Scientist: The surface this antibody Fv covers on the DUF6950 domain-containing protein from Paracoccaceae takes in an N-terminal helix, the loop after it, and several strands with their connecting loops.

The target sequence is: MAEGLNAYLARTWDRPFVWGECDCTLWVADWCAERWGQDPAASFRGRYSTQDEAEALTAGGLLETIRPFMGFLVEWTEARPGDVGVVMIDGRETAAIRTENGWAVKSLAGMGEANMPALAIWGS

The starting binder is: VH: QVELVQSGAEVKKPGESLKISCKGSGYTFTSYPIGWVRQAPGKGLEWMGIILPHFGFTRYSPSFQGQVTISADKSISTAYLQWSSLKASDTAMYYCARIVITFVTWYLGYWGQGTLVTVSS VL: DIALTQPASVSGSPGQSITISCTGTSSDVEQIGYVSWYQQHPGKAPKLMIYEDSKRPSGVSNRFSGSKSGNTASLTISGLQAEDEADYYCSSDGDRPHDQVFGGGTKLTVL

Predicted structure:
Amino acid sequence: MAEGLNAYLARTWDRPFVWGECDCTLWVADWCAERWGQDPAASFRGRYSTQDEAEALTAGGLLETIRPFMGFLVEWTEARPGDVGVVMIDGRETAAIRTENGWAVKSLAGMGEANMPALAIWGS
Amino acid sequence: QVELVQSGAEVKKPGESLKISCKGSGYTFTSYPIGWVRQAPGKGLEWMGIILPHFGFTRYSPSFQGQVTISADKSISTAYLQWSSLKASDTAMYYCARIVITFVTWYLGYWGQGTLVTVSS
Amino acid sequence: DIALTQPASVSGSPGQSITISCTGTSSDVEQIGYVSWYQQHPGKAPKLMIYEDSKRPSGVSNRFSGSKSGNTASLTISGLQAEDEADYYCSSDGDRPHDQVFGGGTKLTVL
């Protein structure tokens, strides 16, 4: 479990941020697909390629937008390494992957970690 | 409270190896990247590269790829910059800095005091 | 690869305002990203003065302000004081993830 997470992070931490290819949400969805064989972003792929288009698809908030697609996982109140969630970064609901230190986020600046409570947590 | 304390000045000859250190305190060391910046005498700042100490992931500026090694020992909250064979052109002040990443960018919020490396034949 | 061009020097008298420019140049015409500004007194480590184009960290005087228009960022120091005499560097994200570029630096002299 943790082995797969470390391999994913090592492979993807410096991958360029590209809306609709590898952004804050799709980076986490790719992890879900790798770890659980389920892609919560499948219906969104190919439907946007700019920030404005992505924001239009999530106009009601990221958490509300993705929650209907997370049913293949259990929603938890505490996170374990490898779980996924939604956190608040600079006033933005942001998808994240749980690590031993906190929440890893793929942002325009690269991969970062933050230690804060998640708005929602999903895992096995 | 956040403090980055670097190892002392070094006087070396060309061809010698060197490893300088940067110890972080007053914060969770593994939660923030460490960057290295070079400043040759009388010259400007040059970005060298970054390490994410939690993971050991490194990225080098193209100008420094293959020229230095950046590493960390998270058990003692210390980052390192290392040369296997120094050149006279490596004479410079070397700074470590703690990086803060925001959603859109990153910046060097706290700096070590610098380590002067003098390489003379 | 993006490069950041700064004037080599600027000068002003106490009480005046001065502006230091930082212009992005590249053969590939990359837009300049978010800019940070660093102050360095002789023999000292740099200090962060501005980040994200215009934000000041806690403890930095509001005499320091930053702005950006097009490919040029500007650091403005109002009410110039003798202690402001230092070197000033801009920086921006490089072309690659987790990479930074510094401008060549500007020496500010207070006359």

How do they meet?

Colleague: Every structure here is computed, and each effect reflects a prediction model's interface score, not a measurement. Binder residues carry H: or L: for heavy or light chain, numbered sequentially along each; target residues have no prefix. CDR-H2 lies over Leu9, Trp13 and Met111, CDR-H3 reaches Ile89, Arg92 and Leu108, and CDR-L3 sits by Trp13 and Asp14.

Scientist: What happens in a round that changes H:Thr30 to Leu and H:Leu52 to Glu?

Colleague: H:Thr30, in CDR-H1, hydrogen-bonds to Asn101, and H:Leu52 rests against Trp13. The pair is predicted to be deleterious, and no reliable pose emerges. Leucine cannot keep that hydrogen bond, and glutamate probably suits an aromatic neighbour poorly.

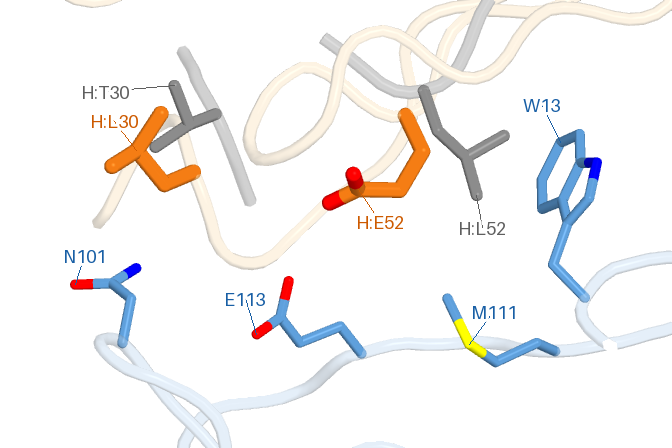
H:Thr30 to Leu and H:Leu52 to Glu near Asn101 and Trp13, with old side chains gray, new ones orange and target residues blue. These views use one predicted model apiece and draw its polar contacts as dashes; the text counts only contacts that most of the models share.

Scientist: What about H:Arg59 to Lys, H:Phe103 to Ile and L:Pro97 to Leu?

Colleague: H:Arg59 lies against Trp13 and forms a salt bridge with Asp14. H:Phe103 contacts Cys24, Ile89, Arg92, Ser107 and Leu108, while L:Pro97 meets Asp14 and Pro16. This is a far poorer predicted binder, with uncertain placement. Charge and nonpolar character are preserved, so shape may be the problem.

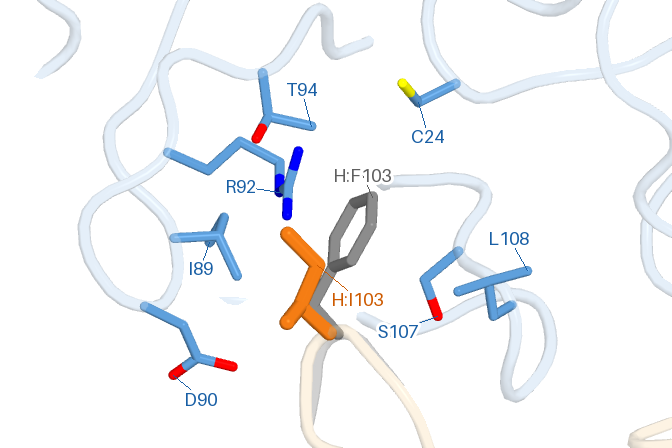
H:Phe103 to Ile, laid onto the earlier pose beside Ile89, Arg92 and Leu108.

Scientist: And H:Phe103 to Leu with L:Pro97 to Gly?

Colleague: These replace the same ring by Ile89 and proline by Asp14. The variant is superior by the score and becomes the baseline. H:Leu103 keeps Ile89, Arg92 and a backbone hydrogen bond with Leu108, and both its backbone and that of H:Thr102 bond to Ser107. L:Gly97 has no lasting contact. Leucine may help the loop settle, though neither mutation is isolated.

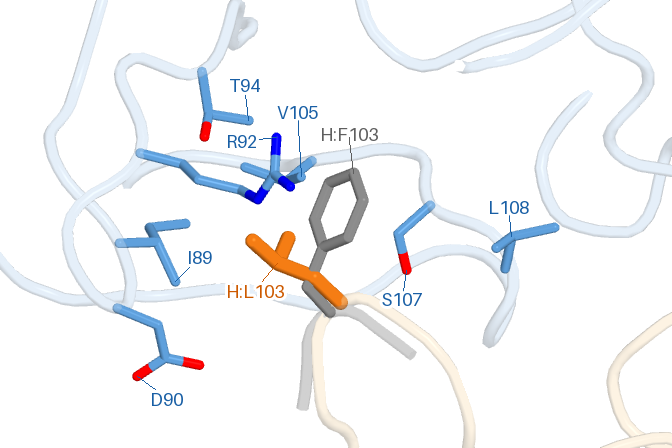
H:Phe103 to Leu among Ile89, Arg92, Ser107 and Leu108.

Scientist: From there, how do H:Phe55 to Gln and H:Thr105 to Met fare?

Colleague: H:Phe55 covers Leu9, Thr99, Met111 and Glu113, whereas H:Thr105 only grazes Ala109. Together they are predicted to be strongly deleterious. The pose is unresolved; losing a ring from that largely nonpolar patch is a plausible cause.

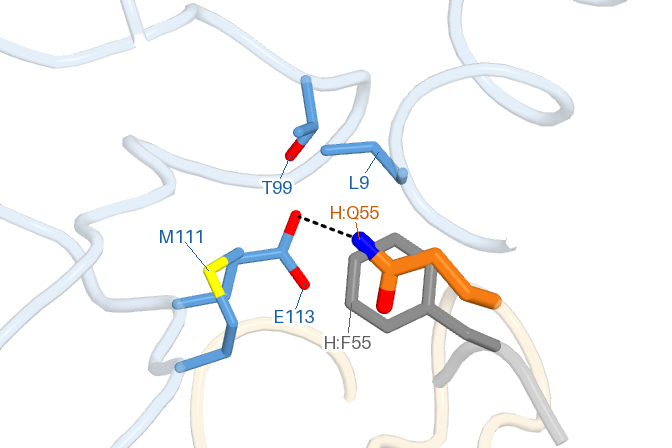
H:Phe55 to Gln beside Leu9, Thr99, Met111 and Glu113.

Scientist: Suppose the mutations are H:Ile101 to Lys, H:Leu103 to Met and H:Val104 to Gln?

Colleague: H:Ile101 skims Ala109, Met111 and Gly112, H:Leu103 sits against Ile89 and Arg92, and H:Val104 brushes Leu108 and Ala109. The result is far inferior by the score, without a dependable pose. Placing lysine's charge against an uncharged stretch could contribute.

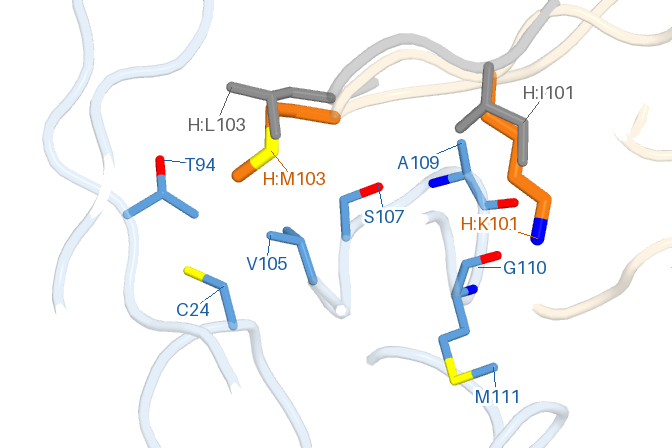
H:Leu103 to Met and H:Ile101 to Lys, laid onto the earlier pose near Ser107, Ala109 and Met111.

Scientist: What of H:Ser31 to Asp, H:Val104 to Asn and H:Trp106 to Met?

Colleague: H:Ser31 hardly reaches Asn101 and Glu113, H:Val104 brushes Leu108, and H:Trp106 leans on Ala109. This gives a better predicted binder, and all three carry forward. H:Asp31 hydrogen-bonds to Asn101 and Asn115, while the other two touch the target only lightly. L:His98 gains a backbone bond with Ala109 and contact with Met111, though H:Leu103 loses its Ser107 bond. The gain could be local or come from the loops shifting.

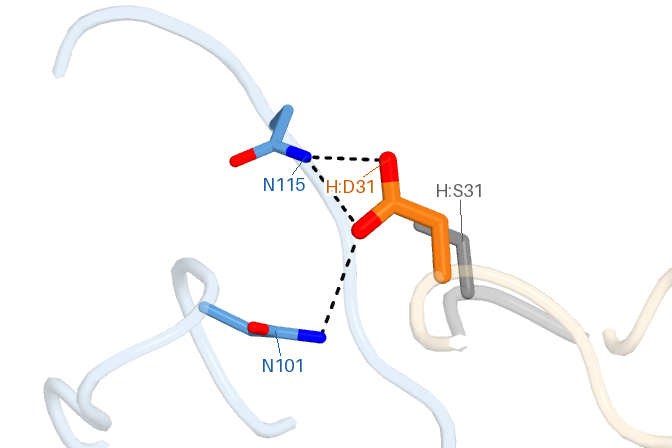
H:Ser31 to Asp beside Asn101 and Asn115.

Scientist: How about H:Arg59 to Glu with H:Leu103 to Ser?

Colleague: The arginine pairs with Asp14, and the leucine contacts Ile89 and Arg92. By the score, this round is far inferior. No trustworthy pose remains, but glutamate would likely repel Asp14, and serine offers little nonpolar surface.

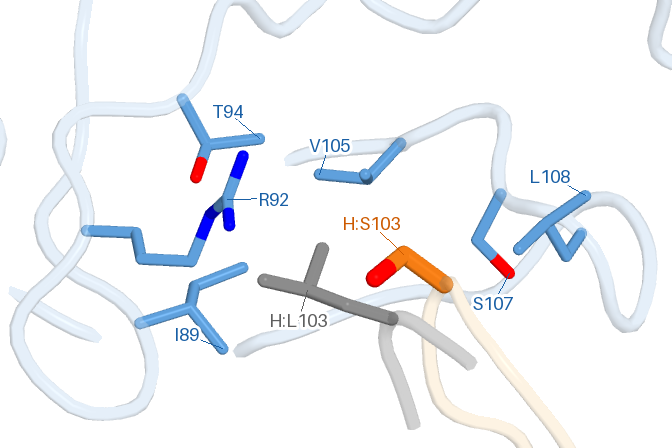
H:Leu103 to Ser, laid onto the earlier pose near Ile89 and Arg92.

Scientist: And H:Phe57 to Gly, H:Leu103 to Tyr and H:Thr105 to Val?

Colleague: H:Phe57 spans Leu9, Ala10, Trp13 and Met111, H:Leu103 meets Ile89 and Arg92, and H:Thr105 grazes Ala109. The combination is a much poorer predicted binder and cannot be placed with confidence. Glycine probably leaves a gap over the helix, and tyrosine may fit its site awkwardly.

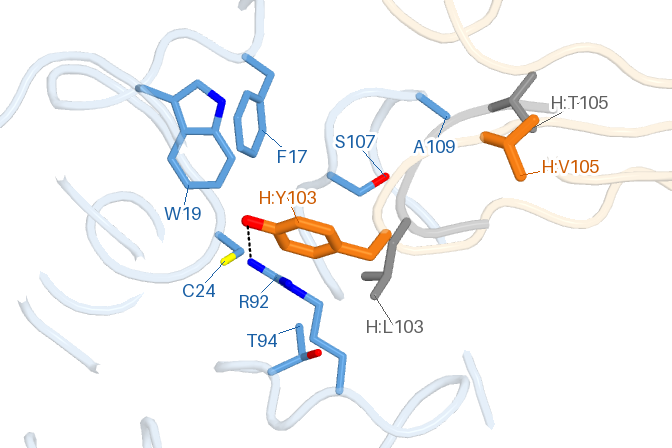
H:Leu103 to Tyr and H:Thr105 to Val, with Trp19, Cys24, Arg92 and Ala109.

Scientist: What if H:Asp31 to Ser and L:Gly97 to Pro restore two starting residues?

Colleague: The aspartate bonds to Asn101 and Asn115; the glycine just reaches Leu108 and Ala109. The pair is predicted to be beneficial and enters the baseline. H:Ser31 gives up those bonds, but L:Pro97 again meets Asp14 and Pro16, H:His54 bonds to Asn101, and H:Met106 settles on Ala109. Proline may stiffen its loop, and the aspartate's bonds appear dispensable.

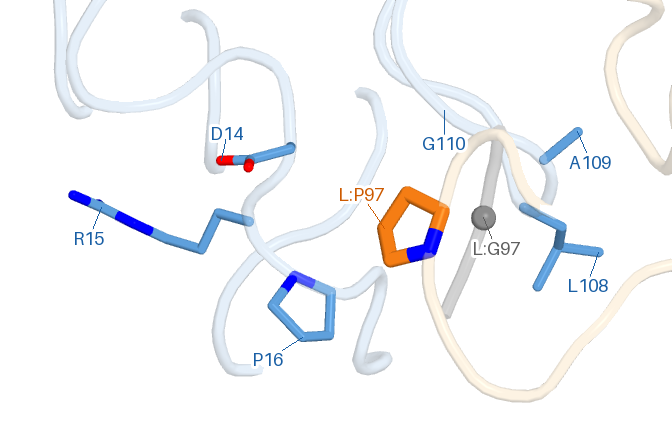
L:Gly97 to Pro near Asp14, Pro16, Leu108 and Ala109.

Scientist: How does H:Leu103 to Glu with L:Pro97 to Leu compare?

Colleague: The old residues contact Ile89 and Arg92, and Asp14 and Pro16, respectively. The change is predicted to be highly deleterious, leaving the pose in doubt. Even near Arg92, glutamate may be costly to bury, though both rounds with L:Leu97 lose the pose, so either mutation could be responsible.

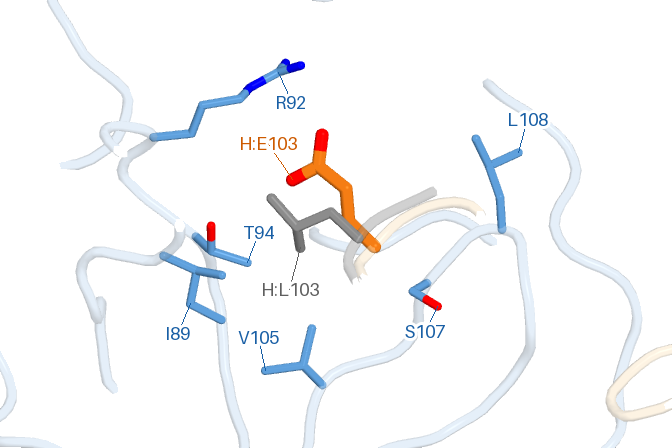
H:Leu103 to Glu, laid onto the earlier pose beside Ile89, Arg92 and Val105.

Scientist: What comes of H:Thr102 to Gly, H:Leu103 to Phe and L:Pro97 to Gly?

Colleague: H:Thr102 bonds to Ser107 through its backbone, and the other two hold the contacts just described. This variant is inferior by the score. H:Gly102 keeps the bond, and H:Phe103 adds contacts including Cys24 and Thr94, but L:Gly97 leaves Asp14 and Pro16, and H:Met106 loosens from Ala109. Two glycines may make the loops too flexible; the ring's extra contacts do not offset the losses.

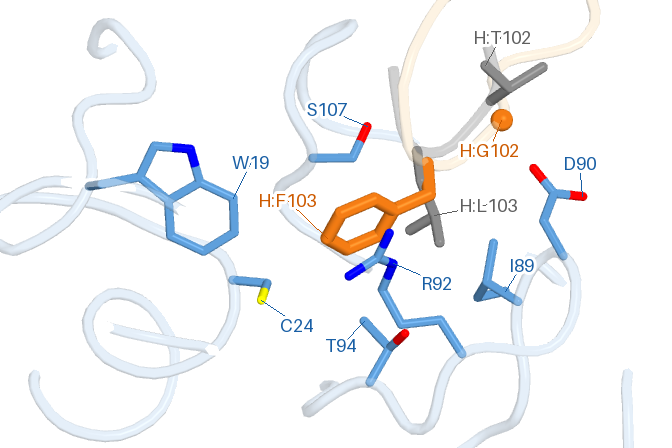
H:Leu103 to Phe and H:Thr102 to Gly, with Cys24, Ile89, Arg92 and Ser107.

Scientist: And H:Ile101 to Arg with L:His98 to Val?

Colleague: H:Ile101 now rests on Gly112. L:His98 lies against Trp13, Gly110 and Met111 and hydrogen-bonds to the backbones of Ala109 and Met111. The outcome is a far poorer predicted binder, modelled in a different pose. Both new residues contact Trp76, and H:Arg101 pairs with Asp83 while sitting near the like-charged Arg80. The move suggests that the original site accommodates this pair poorly.

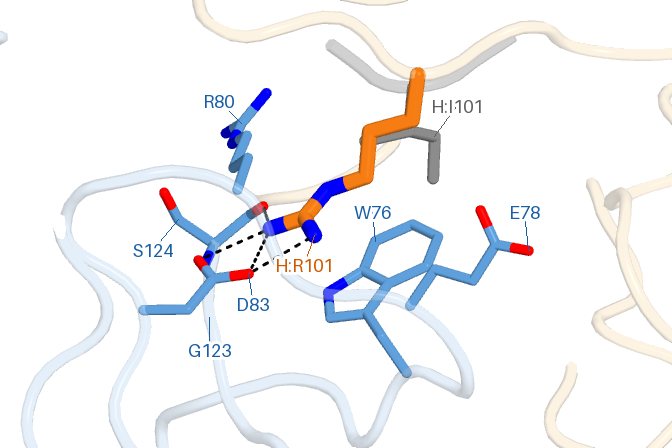
H:Ile101 to Arg, with the old binder laid onto the new pose near Trp76, Arg80 and Asp83.

Scientist: What about L:Asp93 to Ile and L:His98 to Trp?

Colleague: L:Asp93 scarcely touches Ala109, while L:His98 sits between Trp13 and Met111. These are predicted to be strongly deleterious, with no convincing pose. Tryptophan may be too bulky there, although removing the aspartate could also disturb CDR-L3.

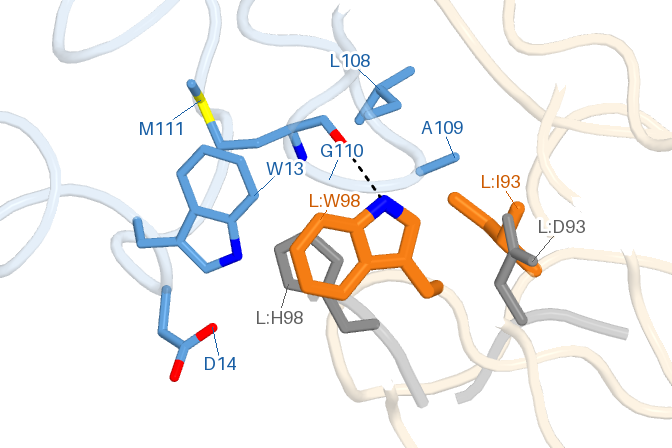
L:His98 to Trp and L:Asp93 to Ile near Trp13, Ala109 and Met111.

Scientist: How do L:Pro97 to Gly and L:His98 to Tyr fare?

Colleague: The proline meets Asp14 and Pro16, and the histidine bridges Trp13 and Met111. The variant is far inferior by the score. Yet L:Tyr98 keeps Trp13, Gly110 and the bonds to Ala109 and Met111, while L:Gly97 merely brushes Leu108 and Ala109. Losing proline's packing may matter, but the contacts do not explain so large a drop.

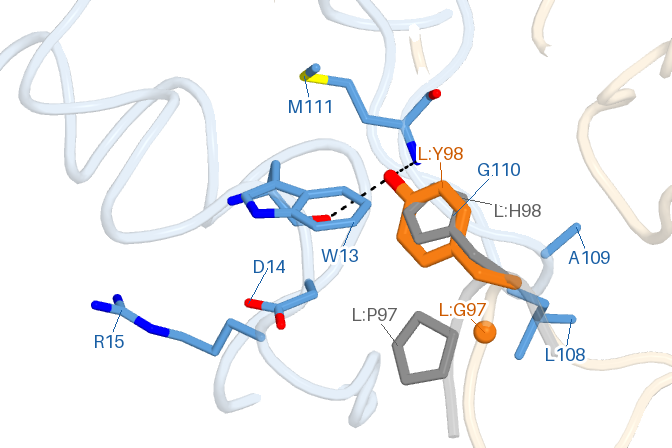
L:His98 to Tyr and L:Pro97 to Gly beside Trp13, Asp14, Ala109 and Met111.

Scientist: And H:His54 to Gln with H:Asn104 to Val?

Colleague: H:His54 hydrogen-bonds to Asn101 and Glu113, and H:Asn104 skims Leu108 and Ala109. This is a better predicted binder and becomes the baseline. H:Gln54 bonds to Thr99 and rests against Asn101, and H:Val104 packs against Leu108. H:Phe55 trades Glu113 for Thr99, H:Ile101 gains Met111, and L:His98 gains Asp14. Closer nonpolar packing or the new bond may explain it.

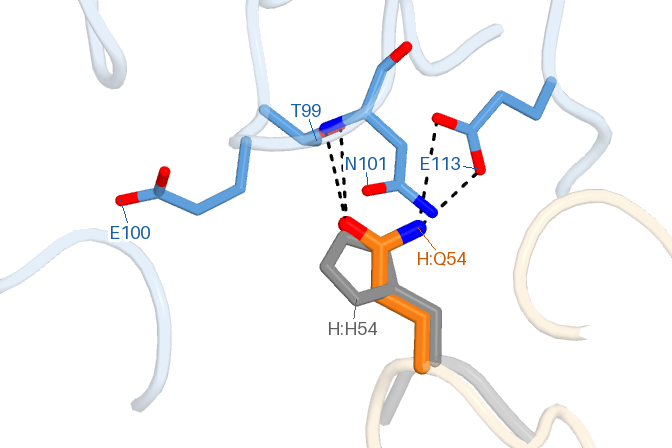
H:His54 to Gln beside Thr99, Asn101 and Glu113.

Scientist: Which design ranks highest overall?

Colleague: That one, which is far superior to the start by the score and has a confidently predicted interface. It differs by H:His54 to Gln, H:Phe103 to Leu and H:Trp106 to Met.

Its sequence is: VH: QVELVQSGAEVKKPGESLKISCKGSGYTFTSYPIGWVRQAPGKGLEWMGIILPQFGFTRYSPSFQGQVTISADKSISTAYLQWSSLKASDTAMYYCARIVITLVTMYLGYWGQGTLVTVSS VL: DIALTQPASVSGSPGQSITISCTGTSSDVEQIGYVSWYQQHPGKAPKLMIYEDSKRPSGVSNRFSGSKSGNTASLTISGLQAEDEADYYCSSDGDRPHDQVFGGGTKLTVL

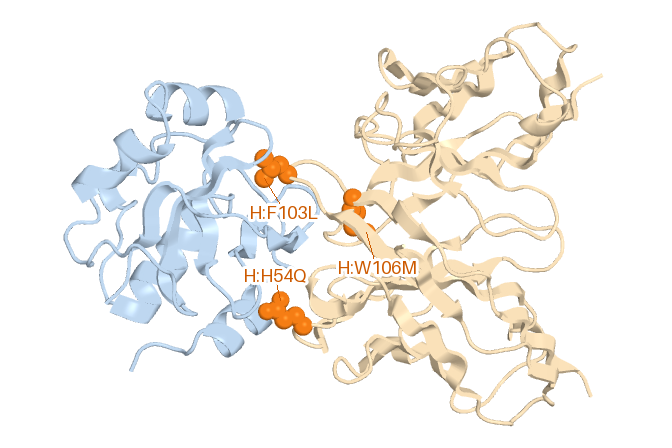
The whole final complex, with the target pale blue, the binder pale orange and side chains that differ from the start as orange spheres.

Scientist: So what does this target want from a binder?

Colleague: The mutations all come in groups, so single-position preferences are inferences. The predictions favor nonpolar cover over Leu9, Trp13 and Met111 from H:Leu52, H:Phe55 and H:Phe57. Around it they favor polar partners: H:Arg59 for Asp14, H:Thr30 for Asn101 and H:Gln54 for Thr99.

In CDR-H3 they favor moderately sized nonpolar side chains, H:Ile101, H:Leu103, H:Val104 and H:Met106, with backbone hydrogen bonds to Ser107 and Leu108. In CDR-L3 they favor L:Pro97 against Asp14 and Pro16, and L:His98 between Trp13 and the Met111 backbone.

They disfavor variants that strip the CDR-H2 phenylalanines, reverse the charge of H:Arg59, put charges in place of H:Leu52, H:Ile101 or H:Leu103, swap L:Pro97 for leucine, or replace L:His98.